The binder covered a surface formed mainly by β-strands, with some adjoining loops, on the single-stranded DNA-binding protein of Helicobacter. Aromatic and aliphatic side chains lay there among polar and charged ones. All structures were computed, and effects on binding were judged from those models rather than measured.

Target sequence: MAEINNVVLSGRMSKDIEIRYIEDKIVGNFSLALNETYTDSSKTKIEKVHFFECVAFGKSVELISQYCKKGDSIIISGKLTQNQYRDKNNSLKSKIKVFVETFKLMPTKKQSPNLQPQIIYEGDY

Starting binder sequence: GDFPESFRSMRDAFRAFQEAQREGDVEAARELFRAMEKNPDDDEDEELFLEALSMYYDFLEDQ

Computed backbone of the complex, before any changes:
Amino acid sequence: MAEINNVVLSGRMSKDIEIRYIEDKIVGNFSLALNETYTDSSKTKIEKVHFFECVAFGKSVELISQYCKKGDSIIISGKLTQNQYRDKNNSLKSKIKVFVETFKLMPTKKQSPNLQPQIIYEGDY
Amino acid sequence: GDFPESFRSMRDAFRAFQEAQREGDVEAARELFRAMEKNPDDDEDEELFLEALSMYYDFLEDQ
């Protein structure tokens, strides 16, 4: 067994999924906004927002694009990936993304439960 | 399927692809990406290709 690399996150789409085709393959990139709340030593509620870049492929991109707009909730499961490359200025860049393997849609706070069924999807290979 | 200079596997092509991107060698990265697109033999190869696709997207966006 290789090393363990599993990520499960819930959050909201910070923007609509960005779709691009490369050599006739569909790639979707989105940023997941994840709120963390905790109480400090003075009992004050603190909120932080983290933004995690996610990438999805194939049918998952179509489904996320159709059902998940900016502000909508989503649960994703997958693994971390890292890419290192040189840009046009010969600067070394490093990007970390969550490679989405499966996802589940969740009702948003803005919508009635009667309008938002939950659906579980697996990512395409 | 045949890989340029990678000889043995999708993994070898993937590592060469990563190196081409770290060096900023756009032509080599493109050739290796196309080779990987044409040669996935099993589920592991398909997963490596999807990783390469995501990496190539990032690379191209900054060229």
């Amino acid at each position: 067994m290789a090393e363990i690399n599993n990520v499960v996150l819930s959050g909201r789409m910070s923007k609509d999924i960005e779709i691009r085709y490369i050599e006739d393959k569909i790639v979707g990139n989105f940023s997941l906004a994840l709120n963390e709340t905790y109480t400090d030593s003075s009992k004050t509620k603190i909120e932080k927002v983290h933004f995690f870049e996610c990438v999805a492929f194939g049918k998952s991109v179509e489904l996320i694009s159709q059902y998940c707009k900016k502000g909508d909730s989503i649960i994703i499961s997958g693994k971390l990936t890292q890419n290192q490359y040189r840009d046009k200025n010969n600067s070394l860049k490093s990007k970390i993304k969550v490679f989405v393997e499966t996802f589940k849609l969740m009702p948003t706070k803005k919508q009635s439960p009667n309008l938002q069924p939950q659906i579980i999807y697996e990512g395409d290979y | 399927g045949d890989f340029p200079e990678s000889f043995r596997s999708m993994r070898d092509a993937f590592r060469a692809f990563q190196e081409a991107q770290r060096e900023g060698d756009v032509e080599a990265a493109r050739e290796l990406f196309r080779a990987m697109e044409k040669n996935p033999d099993d589920d592991e190869d398909e997963e490596l290709f999807l990783e390469a696709l995501s990496m190539y997207y990032d690379f191209l966006e900054d060229q």

The starting design, a 63-residue minibinder, laid its third helix across target Ile22, Val55, Phe57, Tyr85 and Phe99, while its first helix met target Gln84 to Arg86. Each round introduced mutations into the current lead, initially this design, and was judged against it.

Round 1 combined Glu47 to Phe, Tyr56 to Phe and Tyr57 to Ala in the third helix, and binding was predicted to improve. Glu47 had paired with target Lys79 but lay near the like-charged Glu101, whereas Phe47 rested against target Phe99 and Tyr125. Ala57 kept contact with target Ile22 and made a backbone hydrogen bond to Arg20, and Phe56 grazed the same isoleucine. Less repulsion and a closer fit may have helped, though no mutation could be credited alone. This variant became the current lead.

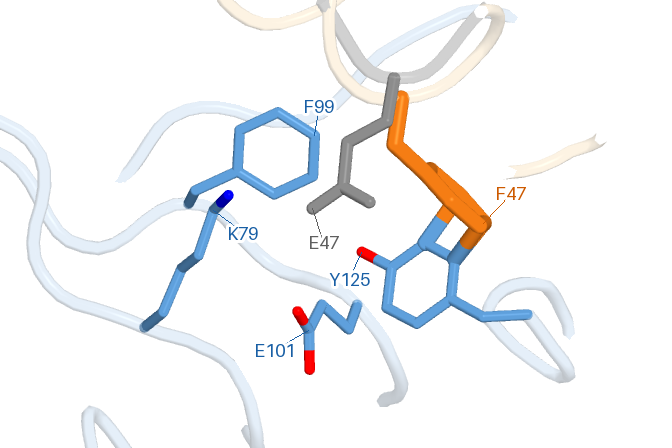
Glu47 to Phe is shown with the old side chain in gray, the new one in orange, and target Lys79, Phe99, Glu101 and Tyr125 in blue. The close-ups each come from a single predicted structure, whose polar contacts are dashed; the text counts only contacts that most of the models share.

In round 2, Gln21 to Leu, Glu51 to Asp and Asp62 to Arg were flagged for a possible loss of predicted affinity. Leu21, in the first helix, lost the glutamine's contacts with target Asn83, Tyr85 and Arg86. The shorter Asp51 no longer paired with target Lys79, and Arg62 still touched target Tyr85 but gave up the hydrogen bonds to it and to Lys88. Any of these losses could have contributed, and the mutations were dropped.

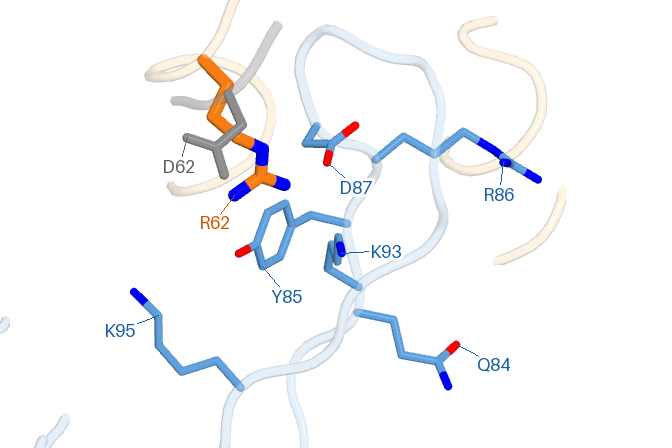
Asp62 to Arg is shown with target Tyr85, Arg86, Asp87 and Lys95.

For round 3, Phe47 to Leu with Phe59 to Tyr, the computed binding outlook was negative. Leu47 retained target Phe99 but not Tyr125, while Tyr59 leaned on target Tyr85 as the phenylalanine had. The lost aromatic contact was one possible cause, but a cost from the added hydroxyl could not be excluded.

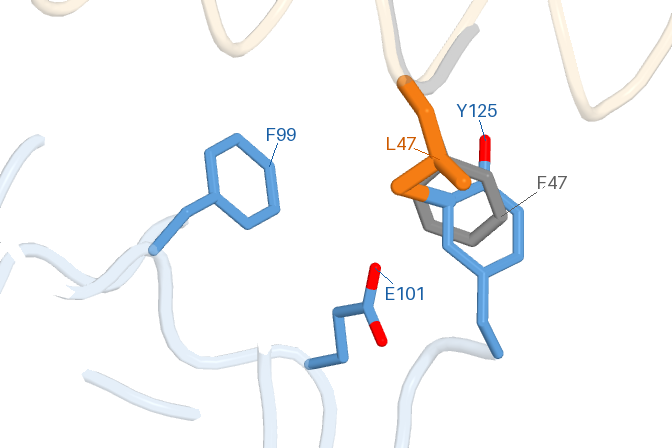
Phe47 to Leu is shown with target Phe99, Glu101 and Tyr125.

The round 4 variant, Asp43 to Gln, maintained its predicted affinity. Both side chains, early in the third helix, only brushed target Tyr125, so the charge at this peripheral site appeared to matter little. The current lead was kept.

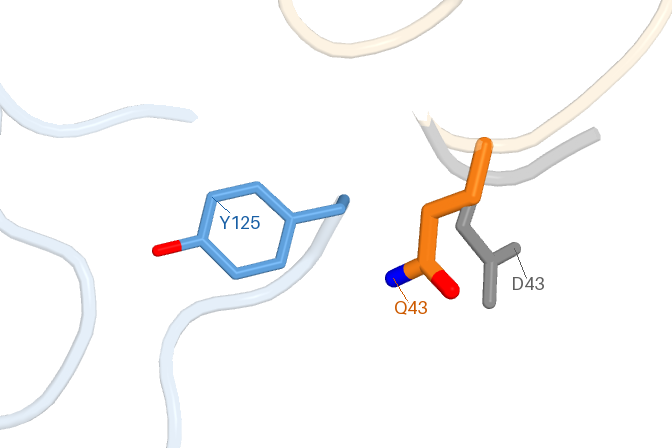
Asp43 to Gln is shown beside target Tyr125.

Round 5 concerned Arg8 to Ala, and modelled binding held. This loop position made no lasting contact with the target as either residue, which probably explained why the long, charged side chain was dispensable. The mutation was not carried forward.

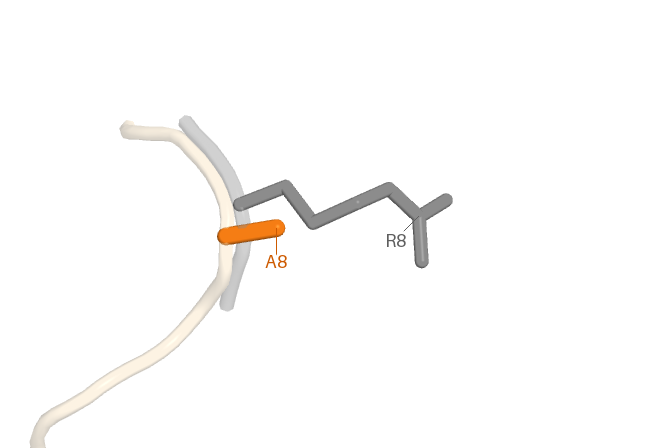
Arg8 to Ala is shown, with no target residue close enough to be drawn.

In round 6, Phe47 to Gly, Leu53 to Val and Gln63 to Met registered as probably neutral for predicted affinity. Gly47 kept only a faint contact with target Phe99, and Val53 held target Ile22 and Lys25 but lost Val27 and Phe57. The terminal Met63 traded a hydrogen bond to the backbone of target Arg86 for contact with Lys88. The contacts did not explain why so much loss was tolerated, and the result cautioned against treating Phe47 as essential. The current lead stood.

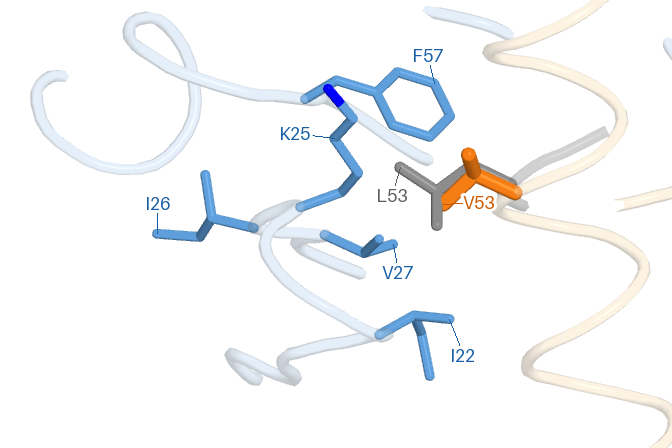
Leu53 to Val is shown with target Ile22, Lys25, Val27 and Phe57.

The outlook computed for Gly24 to Asp, in round 7, was unfavorable. Glycine in the loop after the first helix had skimmed target Arg86, and aspartate also came lightly against Asp87 and Lys88. Hydrogen bonds to target Asn83 shifted from binder Gln21 and Met55 to Ser54 and Asp58. The loop may have needed glycine's backbone freedom, or the new carboxylate may have sat poorly near target Asp87. Glycine was retained.

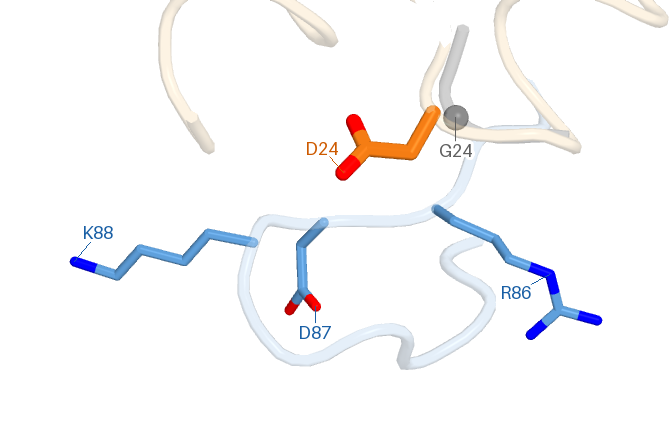
Gly24 to Asp is shown with target Arg86, Asp87 and Lys88.

The round 8 variant, carrying Arg30 to Asp and Glu37 to Ser, was expected to bind about as well as the current lead. Arg30 in the second helix had formed a salt bridge with target Glu23, and Glu37 in the following loop another with target Lys25. Neither replacement stayed in contact. These ion pairs seemed to contribute little, as is common where water competes for the charges. Neither mutation was adopted.

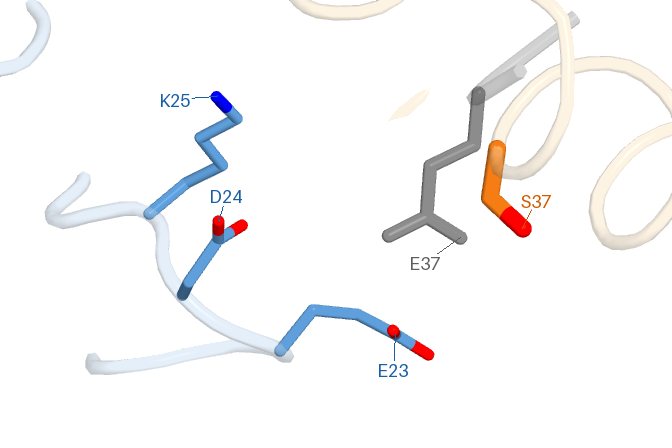
Glu37 to Ser is shown with target Glu23, Asp24 and Lys25.

Round 9 concerned Glu37 to Asp and Leu50 to Asn, and predicted binding improved. Asp37 preserved the salt bridge to target Lys25 with a shorter side chain. Asn50, in the third helix, kept the leucine's contacts with target Phe57 and Phe99 and added Tyr125. Elsewhere, binder Phe33 reached target Ile22, and binder Glu51 lost its pairing with target Lys79. A compact amide may have suited the edge of this aromatic patch, although the mutations were not separated. Both entered the current lead.

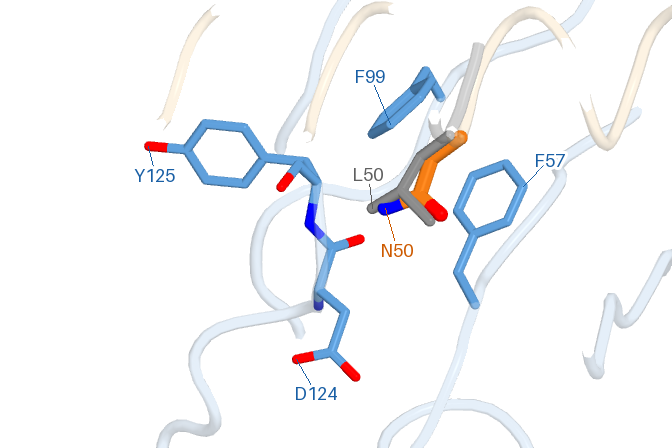
Leu50 to Asn is shown with target Phe57, Phe99, Asp124 and Tyr125.

In round 10, Glu46 to Thr, Ala57 to Ser and Asp58 to Ser, all in the third helix, raised a flag for lower predicted affinity. Thr46 was no longer a like charge beside target Asp124 but scarcely reached Tyr125. Ser57 lost the backbone hydrogen bond to target Arg20. Ser58 gained one to target Tyr85 but surrendered the salt bridge with Lys97 and the contact with Lys95. An acid near these lysines was plausibly useful, though its share was unresolved. The set was discarded.

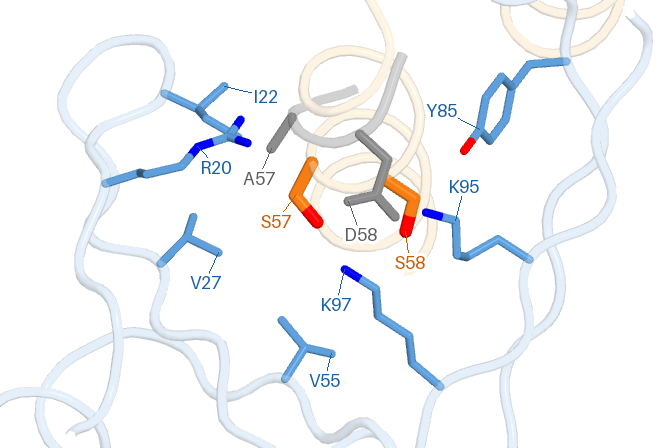
Asp58 to Ser and Ala57 to Ser are shown with target Arg20, Ile22, Tyr85, Lys95 and Lys97.

For round 11, Asn50 to His with Asp62 to Thr, the modelled outlook was negative. His50 stayed against target Phe57 and Phe99 but lost Tyr125. Thr62 kept its backbone bond to target Lys88 but not the hydrogen bond to Tyr85. Arginine had also lost that bond in round 2, suggesting that aspartate, a strong acceptor, suited the site, although neither replacement was tested alone. The current lead was unchanged.

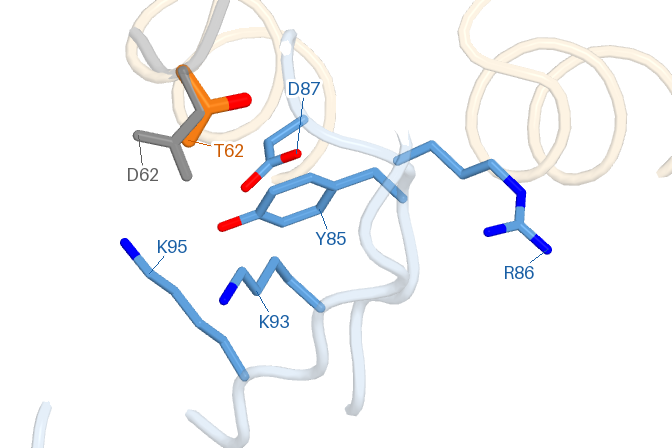
Asp62 to Thr is shown with target Tyr85, Arg86, Asp87 and Lys95.

The predicted affinity of the round 12 variant, Ser54 to Val, was maintained. Midway along the third helix, serine had touched target Val55 and Phe57, whereas valine touched Val55 and Phe99. Nearby, binder Ala57 gained target Val27 while binder Leu53 lost target Phe57. Gains and losses apparently balanced, so the site accepted a small side chain of either polarity. Serine stayed.

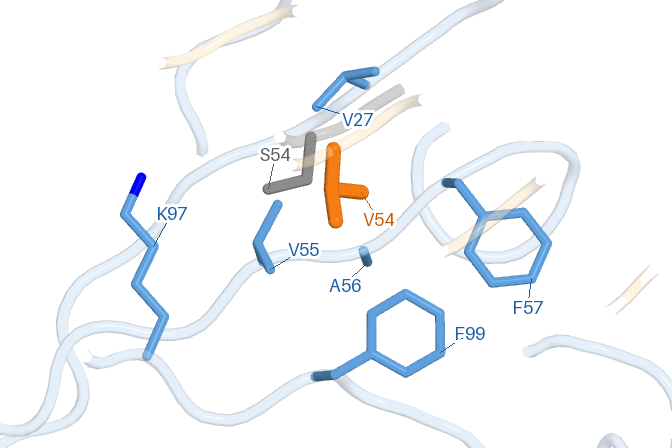
Ser54 to Val is shown with target Val55, Phe57 and Phe99.

Round 13 concerned Asp43 to His, and computed binding held. Like aspartate and glutamine before it, histidine made only glancing contact with target Tyr125, consistent with a position too peripheral to discriminate among them. It was not adopted.

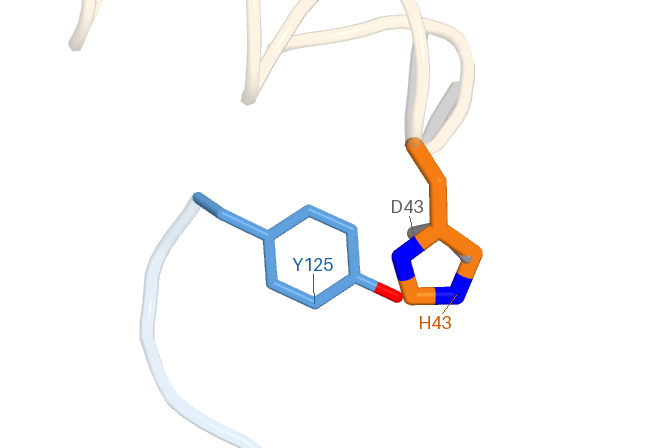
Asp43 to His is shown beside target Tyr125.

In round 14, Gln21 to Leu, Phe33 to Ala and Glu46 to Asp were flagged for a predicted drop in affinity. Leu21 this time kept target Tyr85 and Arg86 but could not hydrogen-bond to Asn83. Ala33, in the second helix, withdrew from target Ile22 and Glu23, and Asp46 fell short of target Tyr125. Binder Phe56 and Leu60 also came away from target Ile22, so poorer burial of that side chain was a plausible cause. The variant was set aside.

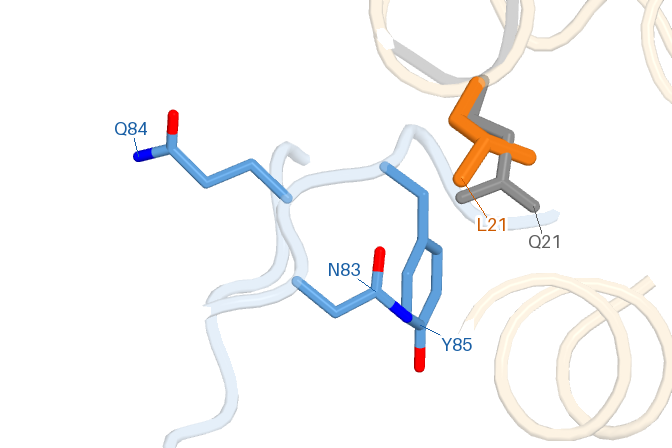
Gln21 to Leu is shown with target Asn83, Gln84 and Tyr85.

Round 15, Ser54 to Arg with Met55 to Phe, had a strongly negative outlook for predicted binding. Arg54 lost target Val55, lay against Phe57 and Phe99, and brought its positive charge near Lys79. Phe55 met target Asn83 much as methionine had, but binder Gln21 and Arg22 lost contacts along target Asn83 to Tyr85. Repulsion and added bulk in the middle of the interface probably disturbed the fit, and neither mutation was kept.

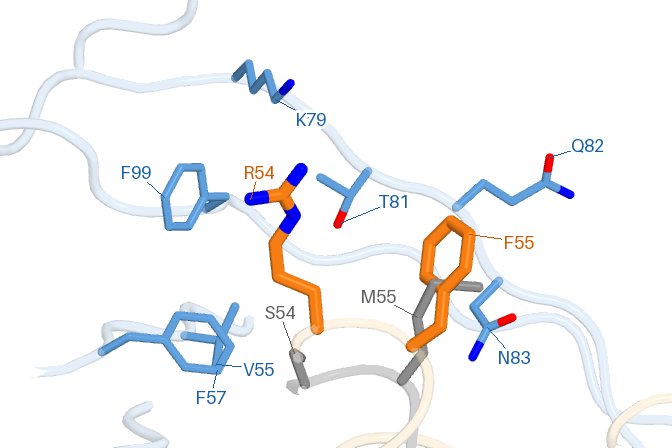
Ser54 to Arg and Met55 to Phe are shown with target Val55, Phe57, Lys79, Asn83 and Phe99.

The round 16 variant, Glu51 to Gln, showed increased predicted affinity. In the current lead, the glutamate had merely rested on target Thr81, without its earlier salt bridge. Glutamine, which can donate as well as accept hydrogen bonds, bonded to target Thr81 and Asn83. Binder Ser54 and Asp58 also bonded to that asparagine, in place of Gln21 and Met55. Exchanging an unpaired charge for an amide of the same length probably accounted for the gain, and this variant became the current lead.

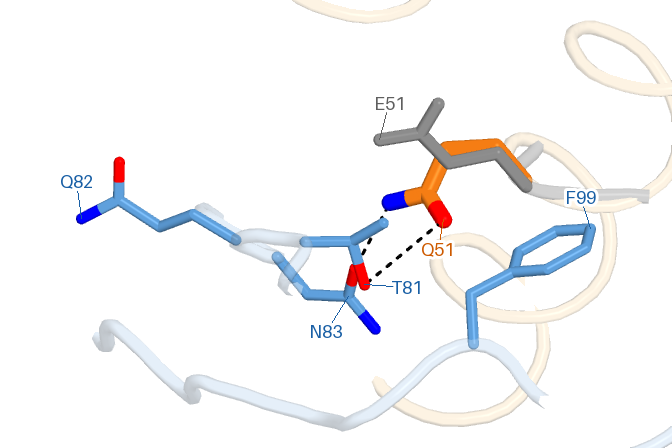
Glu51 to Gln is shown with target Thr81, Asn83 and Phe99.

Round 17 concerned Arg34 to Leu, Phe56 to Leu and Ala57 to Lys, and predicted binding worsened sharply. Leu34, in the second helix, touched target Glu23 but could not replace the salt bridge, and Leu56 lost target Ile22. Lys57 set a positive charge beside target Arg20 and lost the backbone hydrogen bond to it. Binder Gln51 also lost its bond to target Asn83. Repulsion at position 57 was a likely contributor, though it was not isolated, and the mutations were rejected.

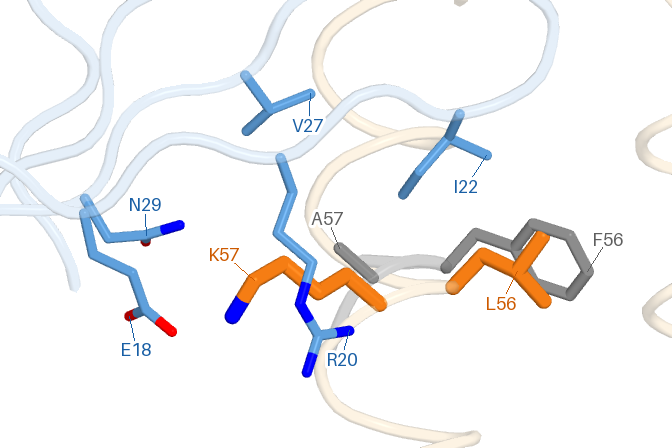
Ala57 to Lys and Phe56 to Leu are shown with target Glu18, Arg20, Ile22 and Val27.

The best design overall was that of round 16, carrying Glu37 to Asp, Glu47 to Phe, Leu50 to Asn, Glu51 to Gln, Tyr56 to Phe and Tyr57 to Ala. It was predicted to bind far better than the starting design, and its interface was modelled with confidence.

Final binder sequence: GDFPESFRSMRDAFRAFQEAQREGDVEAARELFRAMDKNPDDDEDEFLFNQALSMFADFLEDQ

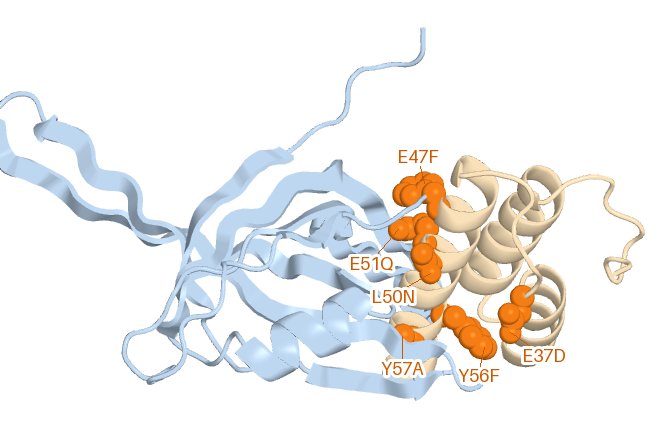
The whole final complex is shown with the target in pale blue, the binder in pale orange, and side chains that differ from the start as orange spheres.

The predictions favored a binder whose third helix carried most of the interface. The clearest preference, established by a single mutation, was for glutamine over glutamate at position 51, facing target Thr81 and Asn83. Mostly combined mutations pointed to Asn50 against target Phe57 and Phe99, a small residue at 54, alanine at 57 beside target Arg20, and nonpolar cover for target Ile22 from Phe56 and its neighbors. They also supported Asp58 near target Lys97, and Asp62 and Gln21 along target Tyr85. Phe47 fitted against target Phe99 and Tyr125 but was not shown to be necessary.

Positions 8 and 43 and the salt bridges from 30 and 37 appeared tolerant of change. The predictions argued against aspartate in place of Gly24, and most strongly against variants that put long, positively charged side chains at 54 or 57, close to target Lys79 and Arg20.